Swaps in a nanobody designed against Poras_0110

The target is the UPF0102 protein Poras_0110 from Porphyromonas: MALANELGAAGEKAAQRYLLSRRIRILEVNWRDPLCEIDIIASDGRYLLIVEVKSRMEYTATSPLDAINVAKAHQMMLGGMRYAQRMRIDLPVRYDVVEALYCPASDLFEIKYHRGYFPAEEIALQEALPHGSAQP

The starting nanobody, numbered sequentially along its chain, is: EVQLVESGGGLVQPGGSLRLSCAASGGTSSSYIMGWFRQAPGKEREFVAAIDMTLGIPAYADSVKGRFTISADNSKNTAYLQMNSLKPEDTAVYYCAKFSPGSNADWGQGTLVTVSS

Predicted complex (target, then binder):
């Protein structure tokens, strides 16, 4: 993979193939509205799945939390709320992460799928410290 | 069990203001979104505004940006929607909703906002 954009696009396709192999139906790819953008919206019949795809080289550190910040978690939650209401989907919403690890030796992606991945503990910890308490 | 109590609706003239509130009780999620949707007669329910109750990060529909402000009081599990510069097209039943990861959405009973001269 020569460029970061090419890695991201290939990783998203690998994520889609993985989800299909797990009998997960893909509803939207790169869904956009004026307020949010979601990589994959899917369903397993029990949940509406809001999926973020993180592509990276195998040799990098494997930390699922490093790539999802507070703002992105908010967009995923907002996107799930808006999509479910707009499409009249009466399913609970779950937030998932797919890590697509590119392995140059094999020219393949290794997929790590985190079901119900939502950094609530990290978000709650950051929120518990008022942003102004560290300034003076 | 989650319960949502909405208040603040009413009749107001164009250009006026109203403040809606939605207090949530029950539930155990430490991270959730509170939001408002509205439904006018004969129309589909549409998104108005939402706020992450923990992070205080708001989001707005384009039709209300600059006129409506959403805020949160985490100590009371309450979200507020300040509606300024109200227009007749803002007339609708406003529904509060709570979205928690892994759960179905919880909805309030709705409160009527009428903007009429």
């Amino acid at each position: 993979m020569a460029l970061a954009n090419e890695l991201g696009a290939a990783g998203e396709k690998a994520a889609q193939r993985y989800l299909l192999s797990r009998r997960i139906r893909i509803l939207e790819v790169n869904w956009r509205d004026p307020l949010c953008e979601i990589d994959i919206i899917a369903s397993d019949g029990r949940y509406l799945l809001i999926v973020e795809v993180k592509s990276r080289m195998e040799y990098t550190a494997t930390s699922p939390l490093d790539a999802i910040n507070v703002a992105k978690a908010h967009q995923m939650m907002l996107g799930g709320m808006r999509y479910a209401q707009r499409m009249r989907i009466d399913l609970p919403v779950r937030y998932d992460v797919v890590e697509a690890l590119y392995c140059p030796a094999s020219d393949l992606f290794e997929i790590k799928y985190h079901r119900g991945y939502f950094p609530a503990e990290e978000i709650a910890l950051q929120e518990a410290l008022p942003h102004g308490s560290a300034q003076p | 069990e989650v319960q949502l109590v909405e208040s603040g609706g009413g009749l107001v003239q164009p250009g006026g203001s109203l403040r809606l509130s939605c207090a949530a009780s029950g539930g155990t999620s430490s991270s959730y979104i509170m939001g408002w949707f509205r439904q006018a007669p004969g129309k589909e329910r549409e998104f108005v505004a939402a706020i992450d109750m923990t992070l205080g990060i708001p989001a707005y529909a384009d039709s209300v940006k600059g006129r409506f402000t959403i805020s949160a009081d985490n100590s009371k599990n309450t979200a507020y929607l300040q509606m300024n510069s109200l227009k007749p097209e803002d007339t609708a039943v406003y529904y509060c909703a709570k979205f928690s990861p892994g759960s179905n959405a919880d909805w309030g009973q709705g409160t009527l906002v009428t903007v009429s001269s």

All structures and outcomes here come from computer prediction rather than measurement, so real binding may differ.

Step 1. I33F weakens predicted affinity relative to the starting design, our first reference. The binder's Ile33, in CDR1, rests against Met77 on a target helix. With phenylalanine there, no reliable binding arrangement emerges. A rigid ring may be too bulky for a space that suits a compact, branched side chain. The swap is dropped.

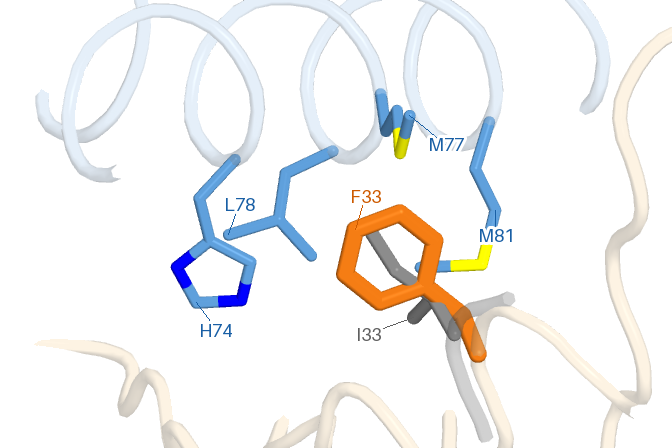
I33F near the target's His74, Met77, Leu78 and Met81, with the old side chain gray, the new one orange and target residues blue. Only one of the repeated predictions is pictured each time, with dashes for its possible hydrogen bonds; the discussion ignores those that don't recur across predictions.

Step 2. The L55D/P58I variant is expected to bind far worse. In the reference's CDR2, Leu55 lies against the target's Val70 and Ile123, while Pro58 only grazes its His74. The variant cannot be placed with confidence. One swap puts a charge beside nonpolar groups and the other removes proline's restraint on the backbone, but their effects cannot be separated. Neither is kept.

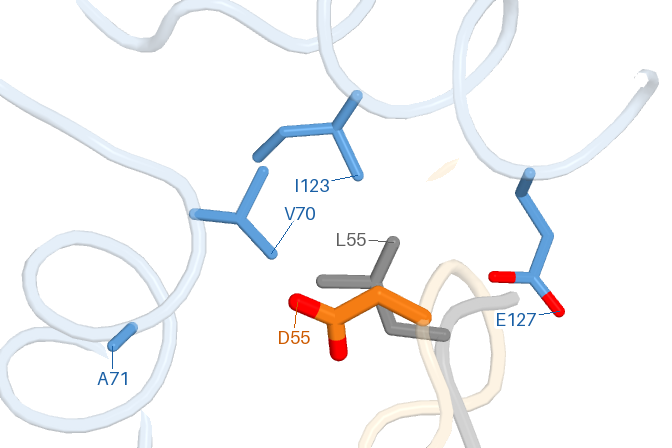
L55D, laid onto the earlier design's pose, with the target's Val70, Ala71, Ile123 and Glu127.

Step 3. For S30N/G56Q/I57T, the predicted effect on binding is unfavorable. The binder's Ser30 only brushes the target's Ala120, and Gly56 has no steady partner, whereas Ile57 leans on the target's His74. The variant's position is uncertain, so we cannot tell whether a changed contact or an altered loop shape is responsible. The reference stands.

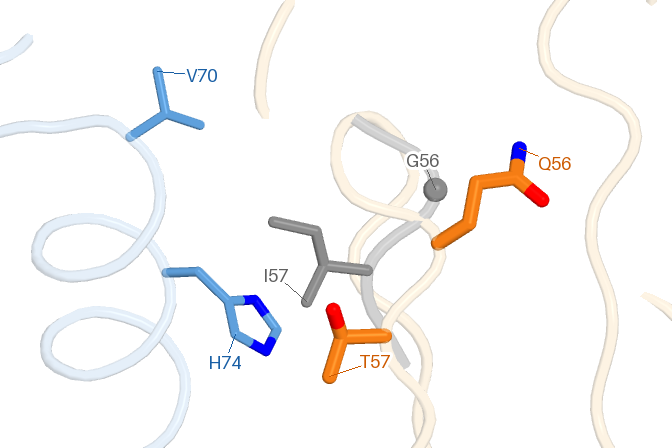
I57T and G56Q with the target's Val70 and His74.

Step 4. Versus the reference, I57S is predicted to bind about equally well. Serine keeps isoleucine's contact with the target's His74 and adds a backbone hydrogen bond to it. The binder shifts, bringing its Ser31 and Pro101 against the target's Pro119, while its Leu55 leaves the target's Ile123. These changes may cancel out, and position 57 does not seem to require a large hydrophobic group. Ile57 stays.

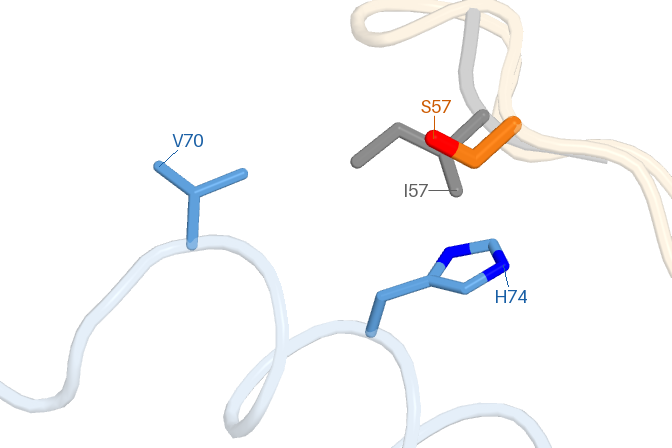
I57S beside the target's Val70 and His74.

Step 5. Per the model, F99V probably lowers affinity. Phe99, in the binder's CDR3, presses against Met81 on the target helix, and the valine variant finds no convincing fit. Valine is also hydrophobic, but it is short and branches right next to the backbone, so it may fail to reach the same surface. The swap is discarded.

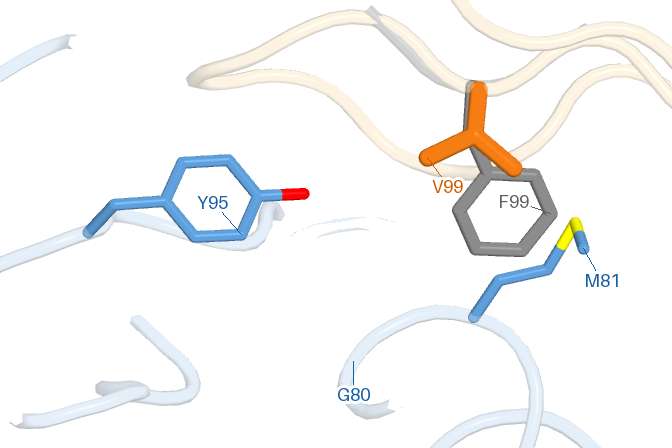
F99V with the target's Gly80, Met81 and Tyr95.

Step 6. Predicted affinity following I57N/P101F turns out much lower. In the reference, Ile57 touches the target's His74, and Pro101 in CDR3 nestles against its aromatic Tyr95 and Phe118. No dependable complex is modelled for the variant. A phenyl ring in place of a small proline could crowd that site, although the asparagine may also contribute. The reference is unchanged.

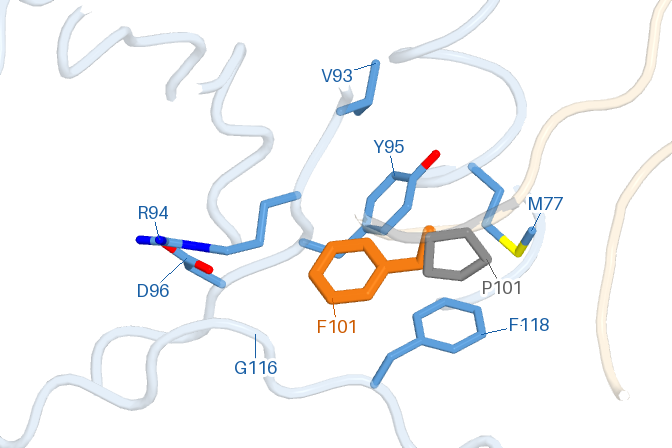
P101F, laid onto the earlier design's pose, among target residues including Met77, Val93, Tyr95 and Phe118.

Step 7. G56L leaves predicted affinity about as it is. Neither glycine nor leucine at this CDR2 position makes steady contact with the target, and the neighboring Leu55 loses touch with the target's Ile123. Added hydrophobic surface presumably offers little when it has nothing to bury against. Gly56 stays.

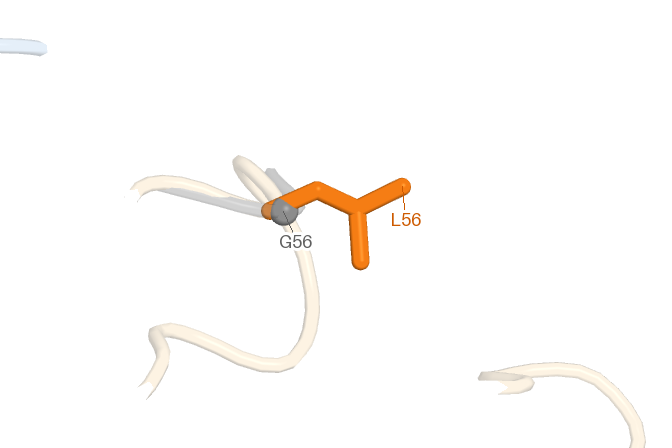
G56L, with no target residue close enough to be drawn.

Step 8. The N104G variant probably binds far worse, according to the model. Asn104, in CDR3, sits against Pro92 in a target loop, and with glycine the binder's placement becomes unreliable. Glycine both removes the contacting side chain and frees the backbone, and either could unsettle CDR3. It is not carried forward.

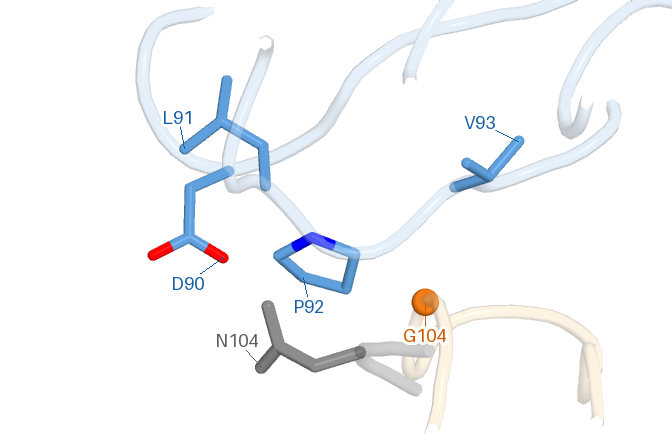
N104G, laid onto the earlier design's pose, with the target's Asp90, Leu91, Pro92 and Val93.

Step 9. For N104P/A105I, the computed verdict on binding is favorable. Pro104 keeps asparagine's contact with the target's Pro92 and also reaches its Leu91. Ala105 had no steady partner, but Ile105 lies against Met81 and Gln85 on the target helix. The binder's Phe99 also gains the target's Gly80, Val93 and Tyr95. Proline plausibly stiffens CDR3 while isoleucine fills empty space, though neither can be credited alone. This variant becomes the reference.

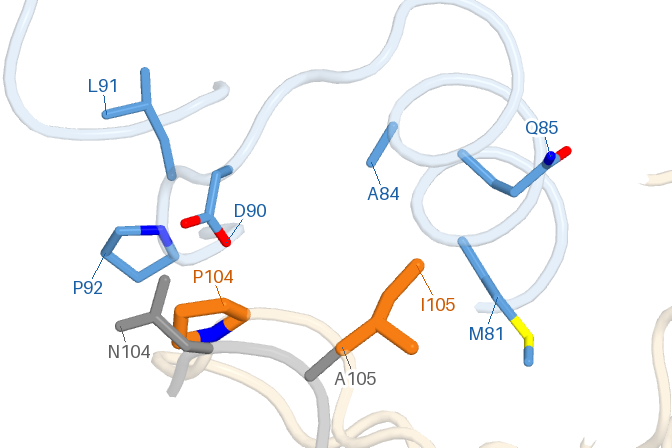
N104P and A105I with the target's Met81, Ala84, Gln85, Asp90, Leu91 and Pro92.

Step 10. Against the new reference, Y32S/A50T/S103T is predicted to bind far worse. All the replaced residues make only glancing contact with the target: Tyr32 with Met77, Ala50 with Leu78, and Ser103 with Leu91, Pro92 and Val93. The variant has no trustworthy placement, and such light contacts do not explain so large a drop. These residues may instead support the binder's own shape. All are retained.

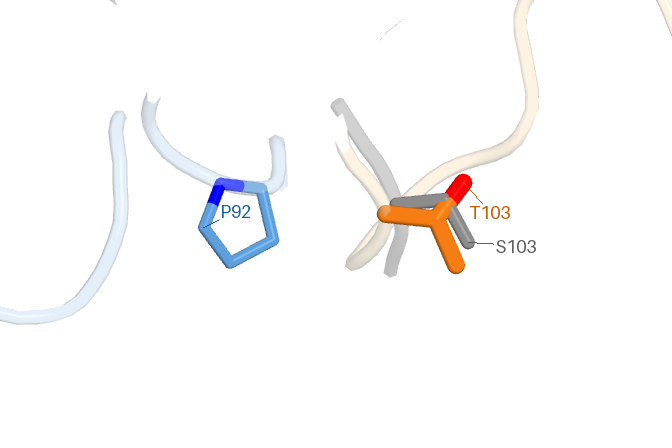
S103T, laid onto the earlier design's pose, beside the target's Pro92.

Step 11. The model suggests that L55F/I57V lowers affinity. In the reference's CDR2, Leu55 and Ile57 both touch the target's Val70, and Ile57 also meets its His74 through packing and a backbone hydrogen bond. The variant's binding arrangement is unresolved. Since serine was tolerated at 57, the bulky ring at 55 is a reasonable suspect, but it is not tested alone. Both swaps are dropped.

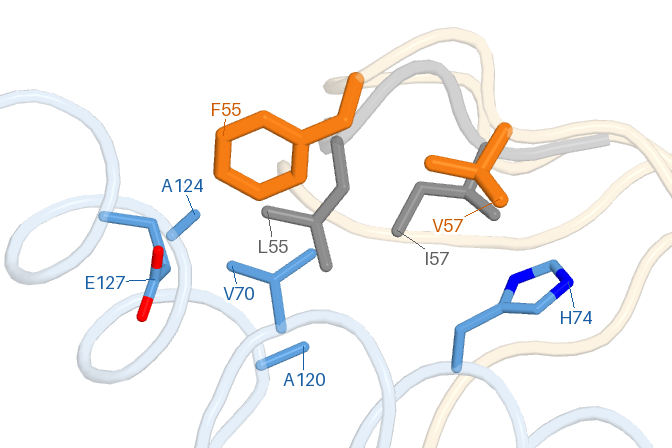
L55F and I57V with the target's Val70, His74, Ala120, Ala124 and Glu127.

Step 12. Computed affinity following G102L turns out higher. The binder's Gly102 forms a backbone-to-backbone hydrogen bond with Val93 on a target strand. Leucine preserves that bond and lays its side chain against the target's Tyr47 and Arg94. An aromatic ring and the hydrocarbon stretch of arginine both suit leucine, which likely explains the gain. This is now the reference.

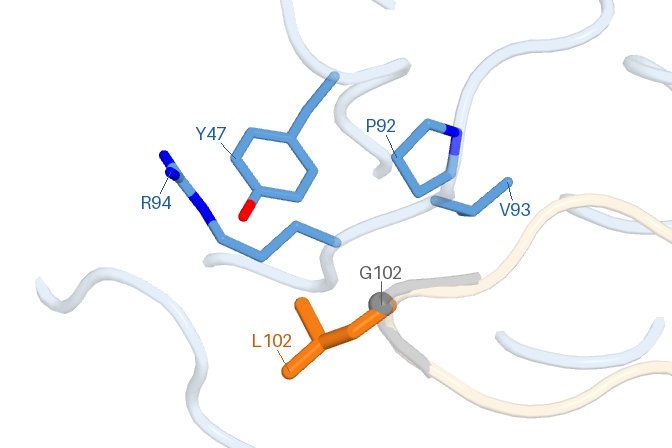
G102L with the target's Tyr47, Pro92, Val93 and Arg94.

Step 13. F99L improves predicted affinity. Phe99 touches the target's Met77, Gly80, Met81, Val93 and Tyr95, and leucine keeps only Gly80, Met81 and Val93. The binder's Phe47 also leaves the target's Met81, and its Pro101 leaves Met77. In exchange, the binder's Ser103 gains a backbone hydrogen bond with the target's Val93. Leucine may offer the reach that valine lacked while letting CDR3 settle closer to the strand, so fit appears to matter more than breadth of contact. The swap joins the reference.

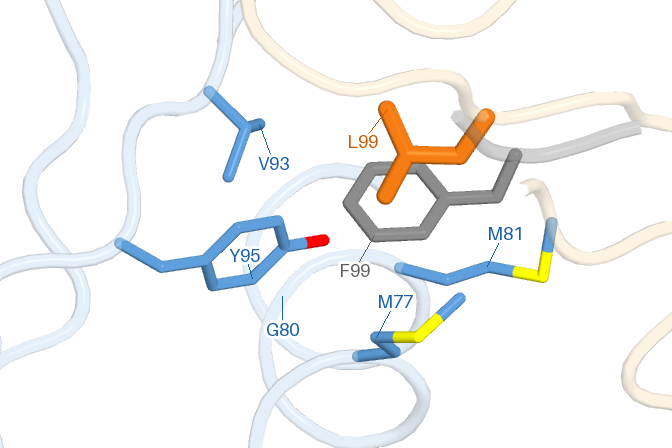
F99L with the target's Met77, Gly80, Met81, Val93 and Tyr95.

Step 14. The L55D/P101A/L102G variant is expected to bind better. Asp55 merely skims the target's Val70, where leucine rested. Position 101 trades the target's Phe118 for Tyr95 and Pro119. Gly102 gives up the target's Tyr47 and Arg94 but keeps the backbone bond to Val93. Alanine may seat the loop better, although the contacts do not clearly explain the gain and no swap is isolated. Notice that L55D also appeared in step 2, so its effect there may have depended on context or been outweighed by P58I. All three swaps enter the reference, undoing step 12.

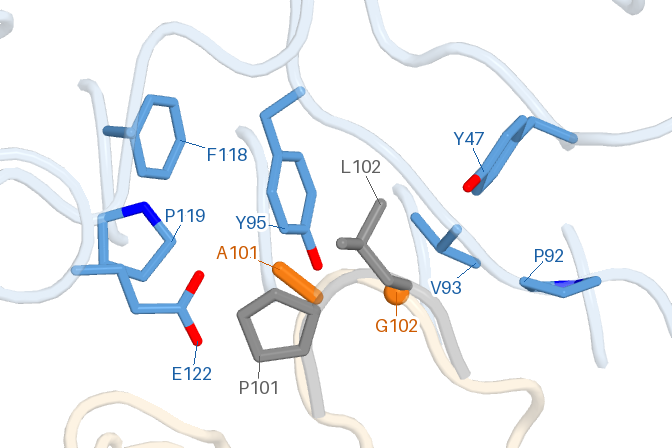
L102G and P101A with target residues including Tyr47, Val93, Tyr95, Phe118 and Pro119.

Step 15. For I105L, the predicted effect on binding is neutral. Both isomers cover Met81, Ala84 and Gln85 on the target helix, suggesting that this site accepts either branching pattern. Elsewhere, the binder's Asp52 and Asp55 gain hydrogen bonds to the target's His74 and its Ile33 loses Met81, with no clear net benefit. Ile105 stays.

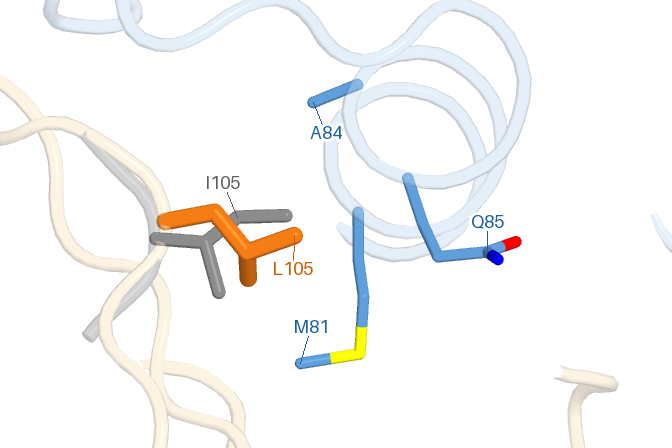
I105L against the target's Met81, Ala84 and Gln85.

Step 16. Compared with the reference, S31D/D55E/L99M is modelled as binding worse. Asp31 touches the target's Pro119 as serine did, Glu55 rests more fully on its Val70, and Met99 keeps leucine's partners, Gly80, Met81 and Val93. The binder's Pro104 also picks up the target's Leu91. The contacts therefore do not explain the loss. Extra negative charge near the target's Glu121 and Glu122, or methionine's greater flexibility, might be responsible. None of these swaps is kept.

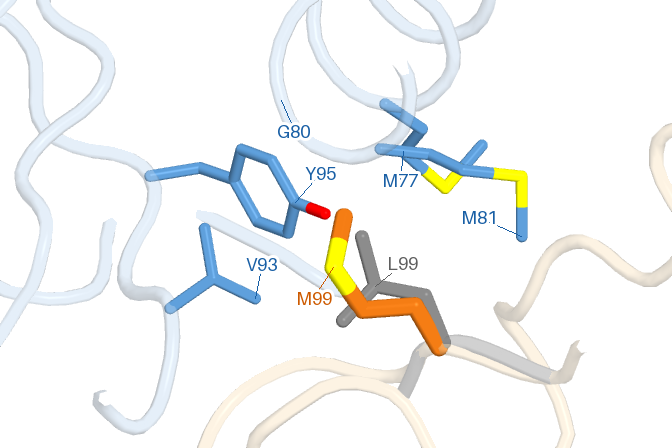
L99M with the target's Met77, Gly80, Met81, Val93 and Tyr95.

Step 17. Per the model, L99F/G102A/S103N probably lowers affinity sharply. In the reference, Leu99 fits against the target's Gly80, Met81 and Val93, while Gly102 and Ser103 both bond to the Val93 backbone. The variant cannot be docked reliably. Restoring phenylalanine reverses the helpful swap of step 13, and larger side chains at 102 and 103 might disturb the strand pairing, although leucine was accepted at 102 earlier. The blame cannot be divided, and the reference stands.

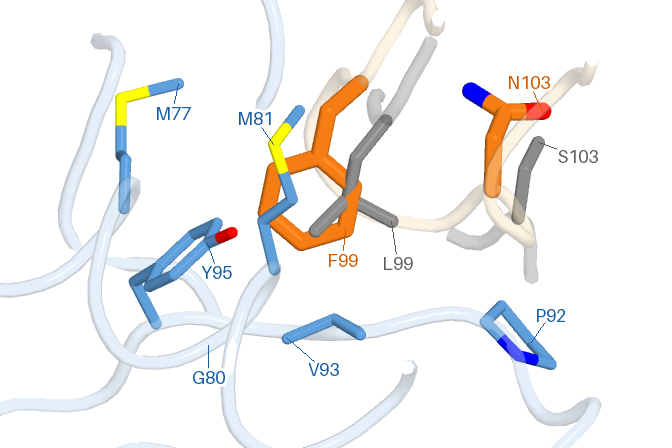
L99F and S103N with the target's Met77, Gly80, Met81, Pro92, Val93 and Tyr95.

The best design overall is the one from step 14, which carries L55D/F99L/P101A/N104P/A105I. It is predicted to bind far better than the starting design, and its interface is modelled with confidence.

Its sequence is: EVQLVESGGGLVQPGGSLRLSCAASGGTSSSYIMGWFRQAPGKEREFVAAIDMTDGIPAYADSVKGRFTISADNSKNTAYLQMNSLKPEDTAVYYCAKLSAGSPIDWGQGTLVTVSS

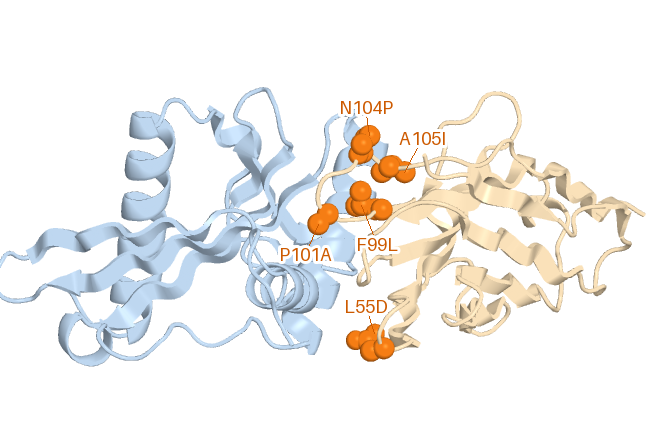
The whole final complex, with the target pale blue, the binder pale orange and side chains that differ from the start shown as orange spheres.

The predictions favor a binder that covers the target helix around Met81 with well-fitted hydrophobic side chains. Ile33 meets the target's Met77, Leu78 and Met81, Leu99 bridges Gly80, Met81 and Val93, and isoleucine or leucine at 105 covers Met81, Ala84 and Gln85. The binder's framework extends this surface, with Phe37 on Met81 and Gln85, Trp107 on Gln85, and Phe47 on Leu35, Leu78 and Arg82.

They also favor a CDR3 whose backbone, at 102 and 103, pairs with the target's Val93. Glycine or leucine can serve at 102. In the best design this stretch is flanked by a small Ala101 against the target's Tyr95 and Pro119, and a rigid Pro104 against its Asp90 and Pro92. Polar contacts line the rim: the binder's Ser29 and Ser30 bond to the target's Glu122 and Glu121, its Arg45 makes a backbone hydrogen bond with Gln85, and its Glu44 forms a salt bridge with Arg88. In CDR2, isoleucine or serine at 57 can meet the target's His74, while extra bulk at 56 brings no clear gain.

The clearest things to avoid, by these predictions, are phenylalanine at 33, valine at 99 and glycine at 104, and leucine is preferred to phenylalanine at 99. Aromatic rings at 55 or 101 and changes at 103 also deserve caution, though they fare poorly only in combination with other swaps and are never tried alone.